Changes to a minibinder against a Nitrosopumilus output domain-containing protein

The target was a Nitrosopumilus output domain-containing protein from Thermococcus.

Target sequence: MSDPRVGSAMVTATAKEILRRLGRPFEATITAYLNSKYDKGIEIIEEDPRKFYSALKELFGEFAAKIFIYNLVAELHLPVKSTEIEDLLQILEEYIGG

Starting binder sequence: MEILKKLLKELEKAEKKLEAKKKNPPKFRKRIKKIFKKHGIKNISDETVDEIIETIIELYRYFREEIIRRIKEEEER

In silico complex, binder last:
């Protein structure tokens, strides 16, 4: 179990890495949406991964949002035993706040 | 391996839905504009909307490649 402060920083850094690889329009769109709805940037993911998922889902669809979360969990080398979004989000929450 | 193969099947289903949306561009654009309008972004250009749609399409291609890559890695273990 990693230090929660290290875990939350790793989640944000990894999410930004994935967004950067996807491209400028995608990152800009999600950032603008999060600012408009929550007055936060990408870092909201380390505070509330469910809000981040909700934003992705609304903008890009349920599947795209789930696969983003899956890739995030996988890039963090966390064990994935289910494709259900609830299980994936719980893994992130435990890693951050655990 | 089972998780990755299940995700690939789900991706294939989602890609079929995306292809259907691509066949009706005006409806797809309208949906994107509605989402942004709901959250206060009312003056989004058709060009920007088209860039977002292309980004969604590219996102699916990227994730398909990533899932396939991870399957290949797991087969090599």
């Amino acid at each position: 179990m990693s230090d929660p402060r290290v875990g939350s920083a790793m989640v944000t850094a990894t999410a930004k890495e994935i967004l950067r690889r996807l491209g400028r329009p995608f990152e800009a769109t999600i950032t603008a949406y999060l600012n408009s709805k929550y007055d936060k940037g990408i870092e909201i993911i380390e505070e509330d991964p469910r809000k981040f998922y909700s934003a992705l889902k609304e903008l890009f669809g349920e599947f795209a949002a789930k696969i983003f979360i899956y890739n995030l969990v996988a890039e963090l080398h966390l064990p994935v035993k289910s494709t259900e979004i609830e299980d994936l989000l719980q893994i992130l929450e435990e890693y951050i706040g655990g | 391996m089972e998780i990755l193969k299940k995700l690939l099947k789900e991706l294939e289903k989602a890609e079929k839905k995306l292809e259907a949306k691509k066949k009706n561009p005006p409806k797809f654009r309208k949906r994107i504009k509605k989402i942004f309008k709901k959250h206060g972004i009312k003056n989004i250009s058709d060009e920007t909307v088209d860039e977002i749609i292309e980004t969604i399409i590219e996102l699916y291609r990227y994730f398909r490649e990533e899932i396939i890559r991870r399957i290949k890695e797991e087969e090599e273990r």

All structures and binding effects described here are computed estimates, which only experiment could confirm.

1. With E10->N, F36->R and Y60->F, the binder was predicted to bind less tightly than the starting design, which remained the template. No reliable complex emerged, so the explanation is tentative. Binder E10 had formed a salt bridge with target K66, which asparagine cannot do, and arginine put a charge where F36 had met target T29 and L59. Binder Y60, beside target F63, lost only its hydroxyl.

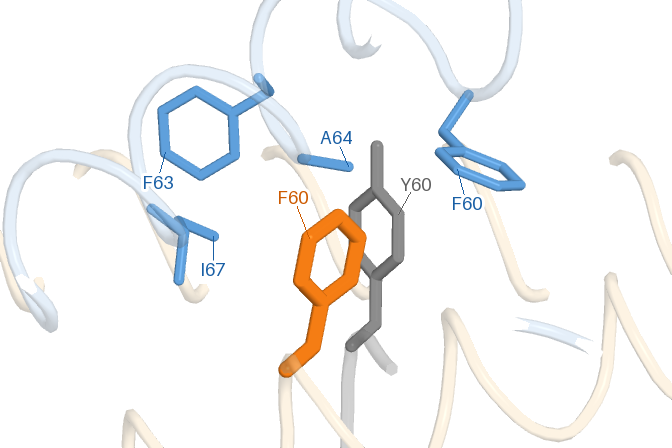
Binder Y60->F beside target F60, F63, A64 and I67, with the old side chain gray, the new one orange and target residues blue. Dashes in these pictures mark polar contacts in a single prediction; a bond that most other predictions lack is treated as absent in the text.

2. For the E10->F and H39->G variant, predicted binding was worse, and the template stood. Again the binder could not be placed with confidence. Phenylalanine removed the charge that paired with target K66, and glycine removed a side chain that had hydrogen-bonded to target Y33 and E58. This trial could not separate the two effects.

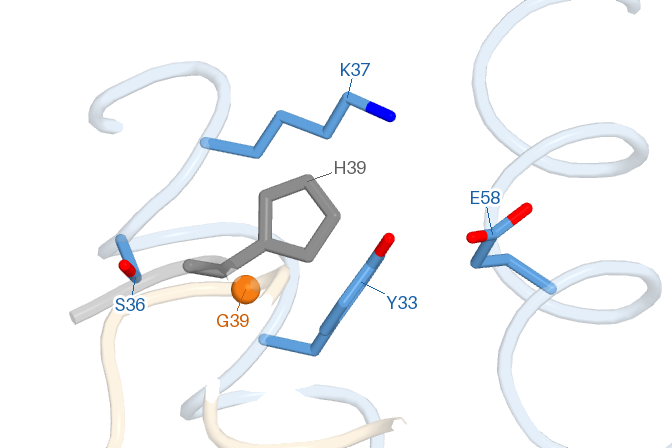
Binder H39->G with target Y33, S36, K37 and E58.

3. The I3->Y, L4->K and L11->T variant, modelled with the target, bound about as well as the template and was not adopted. In the binder's first helix, Y3 traded target K81 and S82 for Y70 and V80, hydrogen-bonding to the V80 backbone. Position 4 still only grazed target Y70, and T11 still met target F63. The gains and losses may have cancelled.

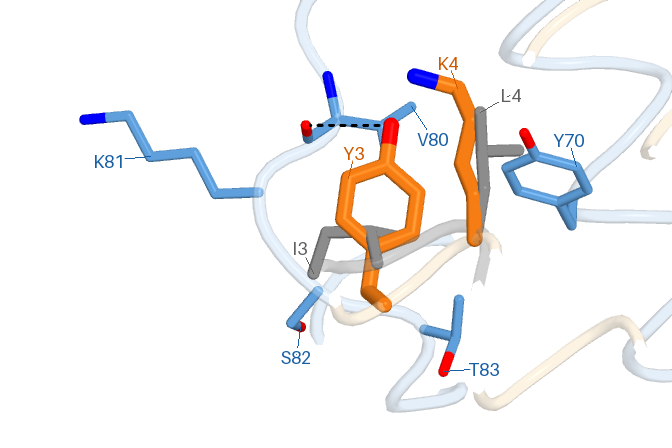
Binder I3->Y and L4->K with target Y70, V80, K81, S82 and T83.

4. With K6->Q, H39->G and L59->M, the binder was expected to bind more tightly, and it became the template. Binder Q6 stayed against target T83. The flexible M59, in the third helix, kept target F26 and A64 and exchanged L22 for F60. G39 gave up the histidine's side-chain contacts but retained a backbone hydrogen bond to target S36, while nearby binder I41 reached target A32. Closer nonpolar packing may have outweighed the lost hydrogen bonds.

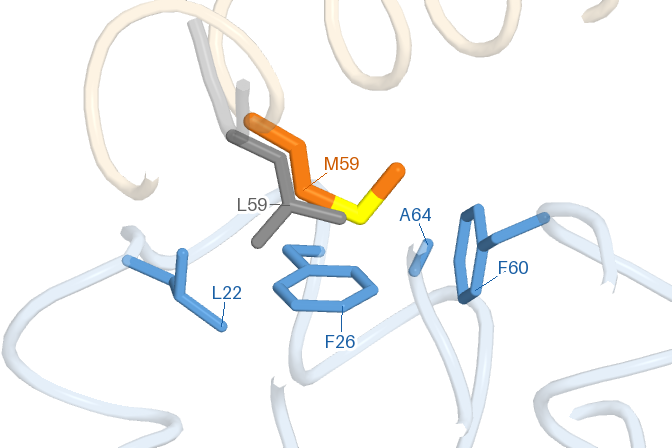
Binder L59->M among target L22, F26, F60 and A64.

5. For the I35->A and T55->A variant, computed binding was far better, and both changes were carried forward. In the binder's second helix, A35 still touched target E58 and L59; in the third, A55 kept target F26 but lost P25. Binder G39 gained a backbone hydrogen bond with target K37, and binder I52 met target T29. Alanine is small and favors helices, so the pair may have let these helices settle more snugly.

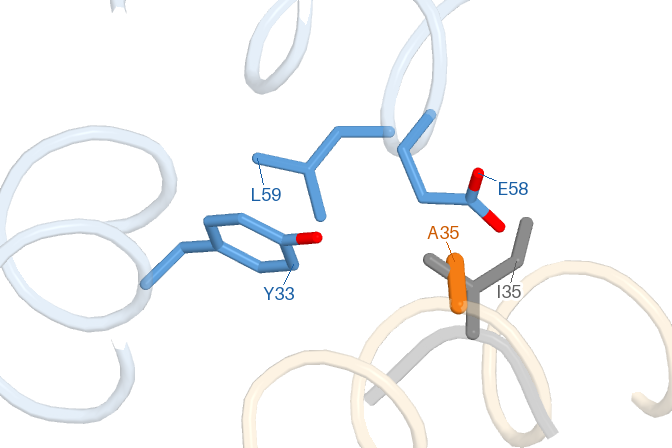
Binder I35->A with target Y33, E58 and L59.

6. The L4->A, E10->K and F63->M variant was a far weaker binder in the model, with no dependable placement, and was discarded. Binder L4 had rested on target Y70, and the ring of binder F63 on target L22, I67, F68 and N71. Both were reduced, and K10 set a positive charge where the partner of target K66 had been. Any of these could have contributed.

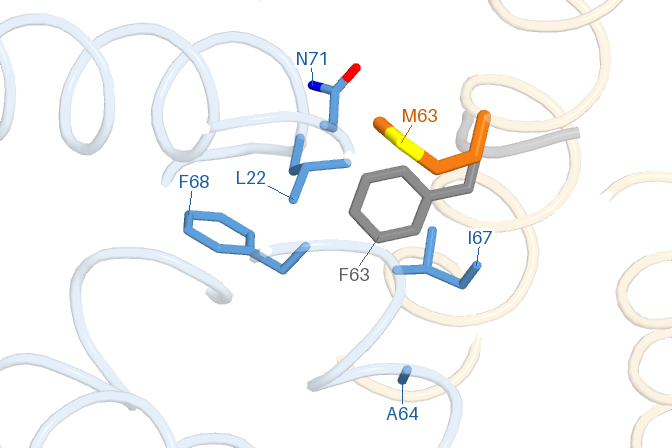
Binder F63->M with target L22, A64, I67, F68 and N71.

7. With Y62->I, E66->H and R69->K, predicted binding fell sharply, and the template was kept. Binder I62 touched target R21 but no longer L22, and binder M59 lost target F26. H66 removed a like-charge pairing with target E75 but only brushed target N71 and A74, while binder position 69 made no stable contact in either form. Poorer packing around the lost ring was a plausible cause.

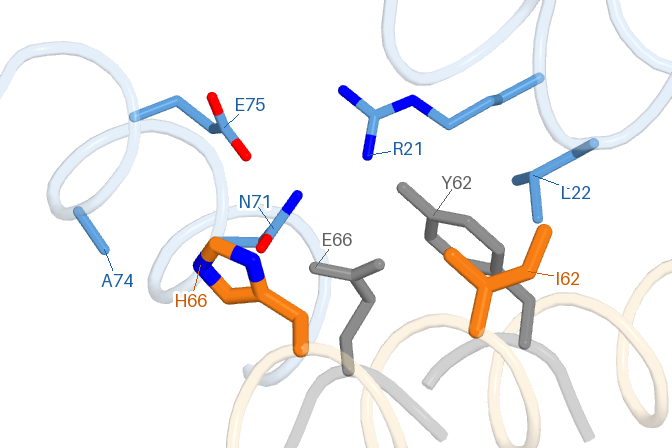
Binder Y62->I and E66->H with target R21, L22, N71, A74 and E75.

8. For the I3->L and E10->L variant, modelled binding was far worse, and neither change was kept. Binder L3 shifted from target K81 to S82 while retaining T83. L10 still lay against target F63 but could not form the salt bridge to K66, a loss that new nonpolar contacts elsewhere apparently did not offset.

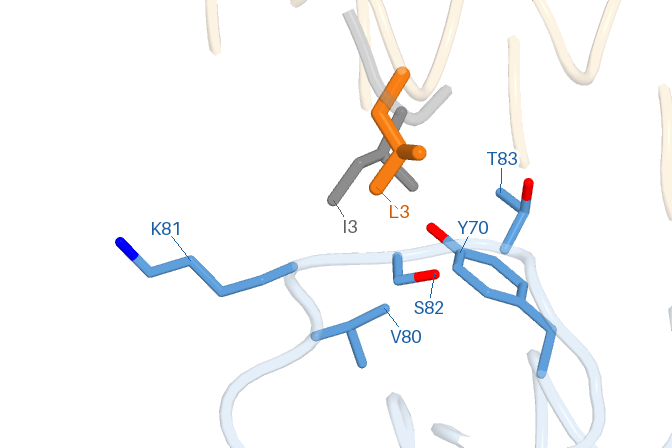
Binder I3->L with target Y70, V80, K81, S82 and T83.

9. The L11->M and E51->I variant was predicted to be a stronger binder and became the template. Binder M11 met target F63, as leucine had. E51 had made no lasting contact, whereas I51 lay against target P25, which binder A55 now touched too. Covering the nonpolar proline ring may explain the gain, although neither change was tried alone.

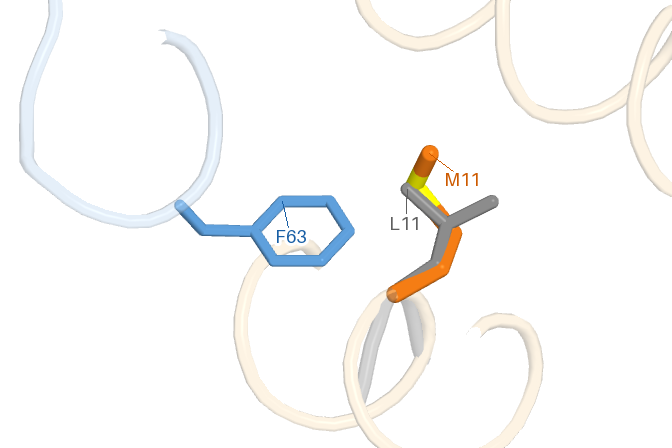
Binder L11->M beside target F63.

10. With A55->S, Y60->I and R70->Y, the binder was expected to bind far less tightly, and the template stood. No trustworthy complex was obtained. Serine made binder position 55 more polar beside target P25 and F26, isoleucine replaced a ring that had only skimmed target F63 and A64, and tyrosine removed the charge with which binder R70 had paired with target E75. Their separate effects remained unknown.

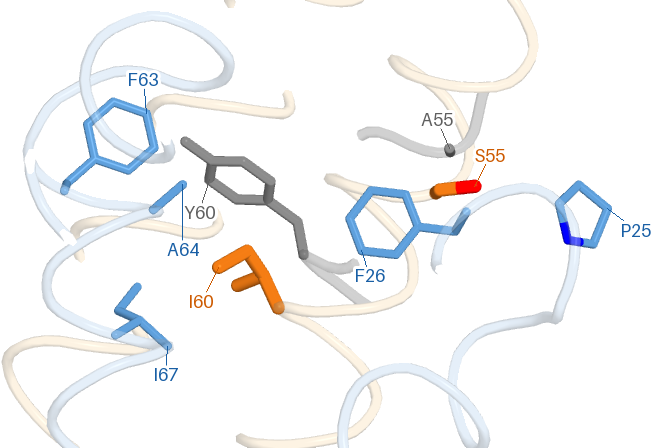
Binder A55->S and Y60->I with target P25, F26, F63, A64 and I67.

11. For the E10->F and G39->A variant, computed binding was much worse, and it was set aside. Binder F10 kept target F63 but lost both the K66 salt bridge and a hydrogen bond that E10 made to target T83 in this template. Binder I3 and Q6 also left T83, suggesting a loosened first helix. A39 gained target Y33 but lost the backbone bond with target K37.

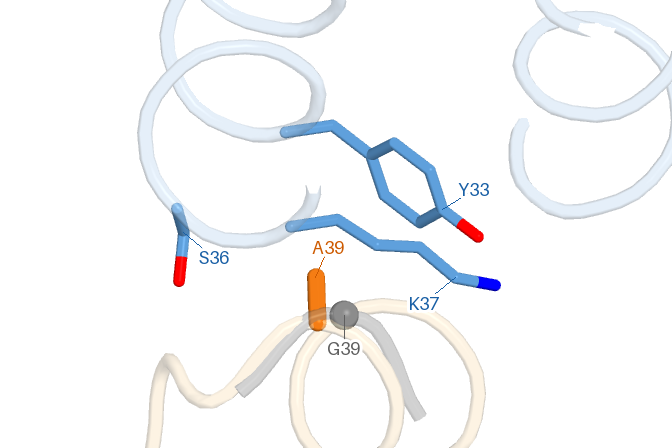
Binder G39->A with target Y33, S36 and K37.

12. The I41->A and Y62->F variant, modelled in the complex, was a far weaker binder and was dropped. Binder F62 preserved the tyrosine's contacts with target R21 and L22. In the loop after the binder's second helix, A41 made a backbone hydrogen bond to target S36 but lost the isoleucine's packing against A32 and S36. That truncation seemed the likelier cause, though the missing hydroxyl could not be excluded.

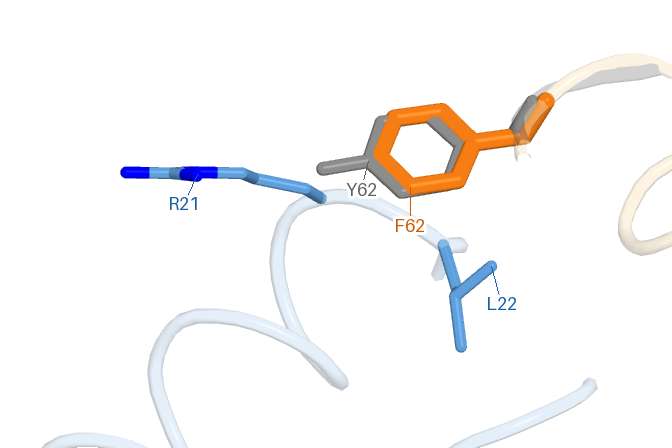
Binder Y62->F with target R21 and L22.

13. With E10->L and Y60->W, predicted binding was far weaker, leaving the template unchanged. Binder W60 sat more fully against target F63 and A64 than tyrosine had. L10 kept target F63 but lost the polar bonds to K66 and T83, for which the larger ring apparently could not compensate.

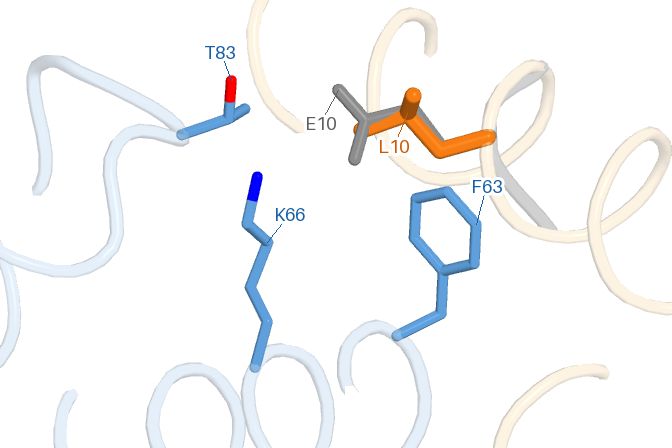
Binder E10->L with target F63, K66 and T83.

14. For the E10->W and K38->R variant, expected binding was far worse, and neither change was retained. Binder R38 preserved the lysine's salt bridge with target E58. W10 touched target F63 and K66 but made neither of the glutamate's polar bonds, again suggesting that bulk was no substitute for charge here.

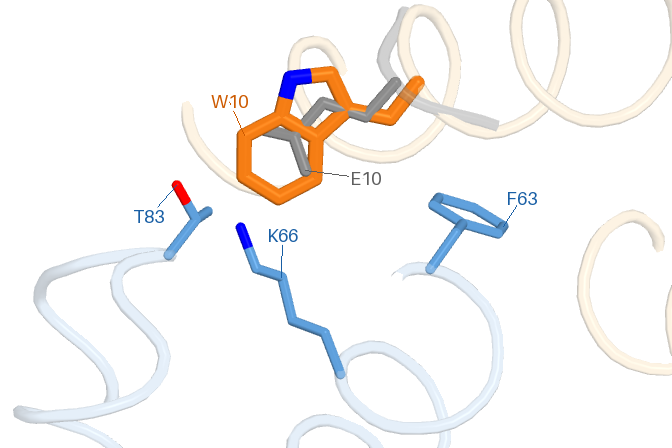
Binder E10->W with target F63, K66 and T83.

15. The F36->L and E58->F variant was a stronger binder in the model and became the template. Binder L36 kept target L59 but released T29, and binder I41 gained target Y33. Binder E58 had lacked a stable contact, whereas F58 lay against target L22. As in trial 9, a nonpolar group replacing an unengaged glutamate may have helped, though its share was not isolated.

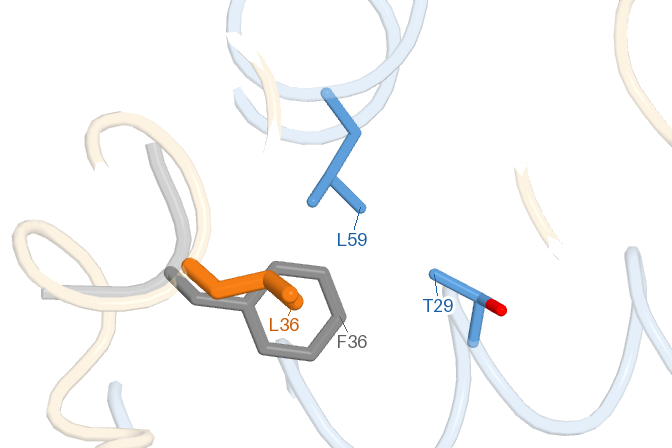
Binder F36->L with target T29 and L59.

16. With E10->F and I56->N, the binder was predicted to bind far less tightly, and the template stood. Binder N56, though polar, still touched target F60. F10 once more kept target F63 while forfeiting the bonds to K66 and T83.

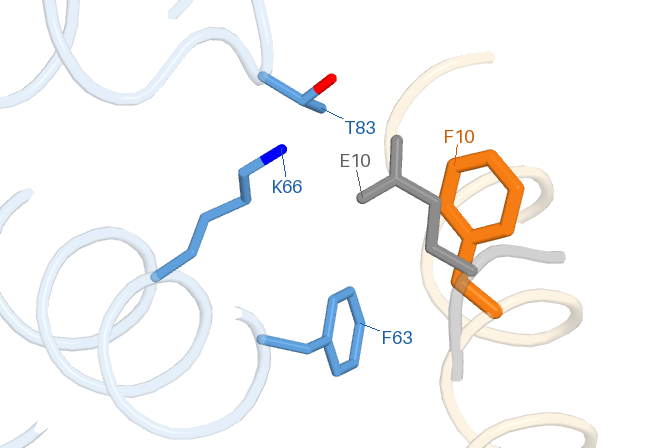
Binder E10->F with target F63, K66 and T83.

17. For the V49->L and I56->N variant, computed binding was about the same, and the template was kept. Binder position 49 made no lasting contact with either side chain, and N56 remained against target F60. Unless L49 masked a cost, asparagine was tolerated, pointing to E10->F as the main cause of the loss in trial 16.

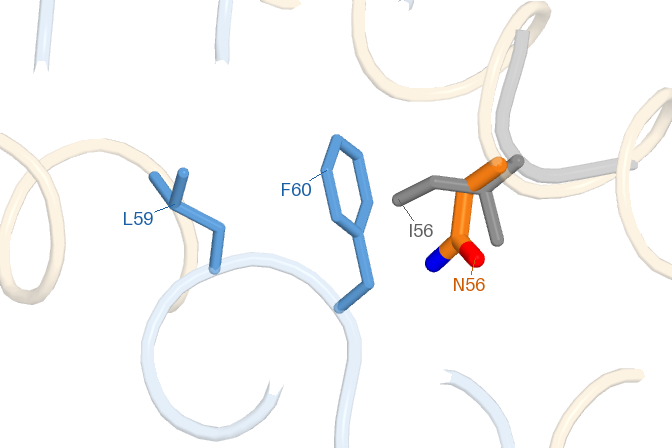
Binder I56->N with target L59 and F60.

The best design was the template from trial 15, which had a confidently modelled interface and was predicted to bind far better than the starting design. It carried K6->Q, L11->M, I35->A, F36->L, H39->G, E51->I, T55->A, E58->F and L59->M.

Final binder sequence: MEILKQLLKEMEKAEKKLEAKKKNPPKFRKRIKKALKKGGIKNISDETVDIIIEAIIFMYRYFREEIIRRIKEEEER

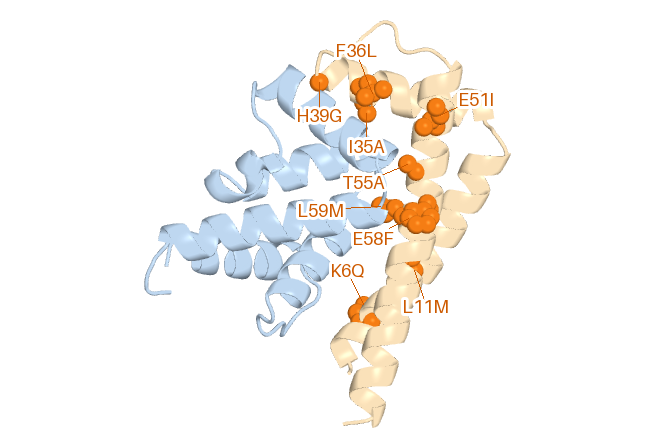
The final complex, with the target pale blue, the binder pale orange and side chains that differ from the start as orange spheres.

Overall, the predictions favored a broad nonpolar face held by a few polar anchors. Binder I51, F58, M59, Y62 and F63 covered the target surface that includes L22, P25, F26 and F68, while binder L7 and M11 met target I67, Y70 and F63. Small residues were favored at binder positions 35, 39 and 55, and a larger nonpolar one at 41, against target A32, Y33 and S36. The clearest preference was for glutamate at binder position 10, bonding to target K66 and T83: every variant that replaced it fared worse. Binder K38 and R70 supplied further salt bridges, to target E58 and E75. Because changes always came in groups, these assignments remain inferences, but the predictions argued against removing the negative charge at binder position 10 and, less firmly, against shrinking I41, replacing the rings at 62 and 63 with aliphatic side chains, or losing the charge of R70.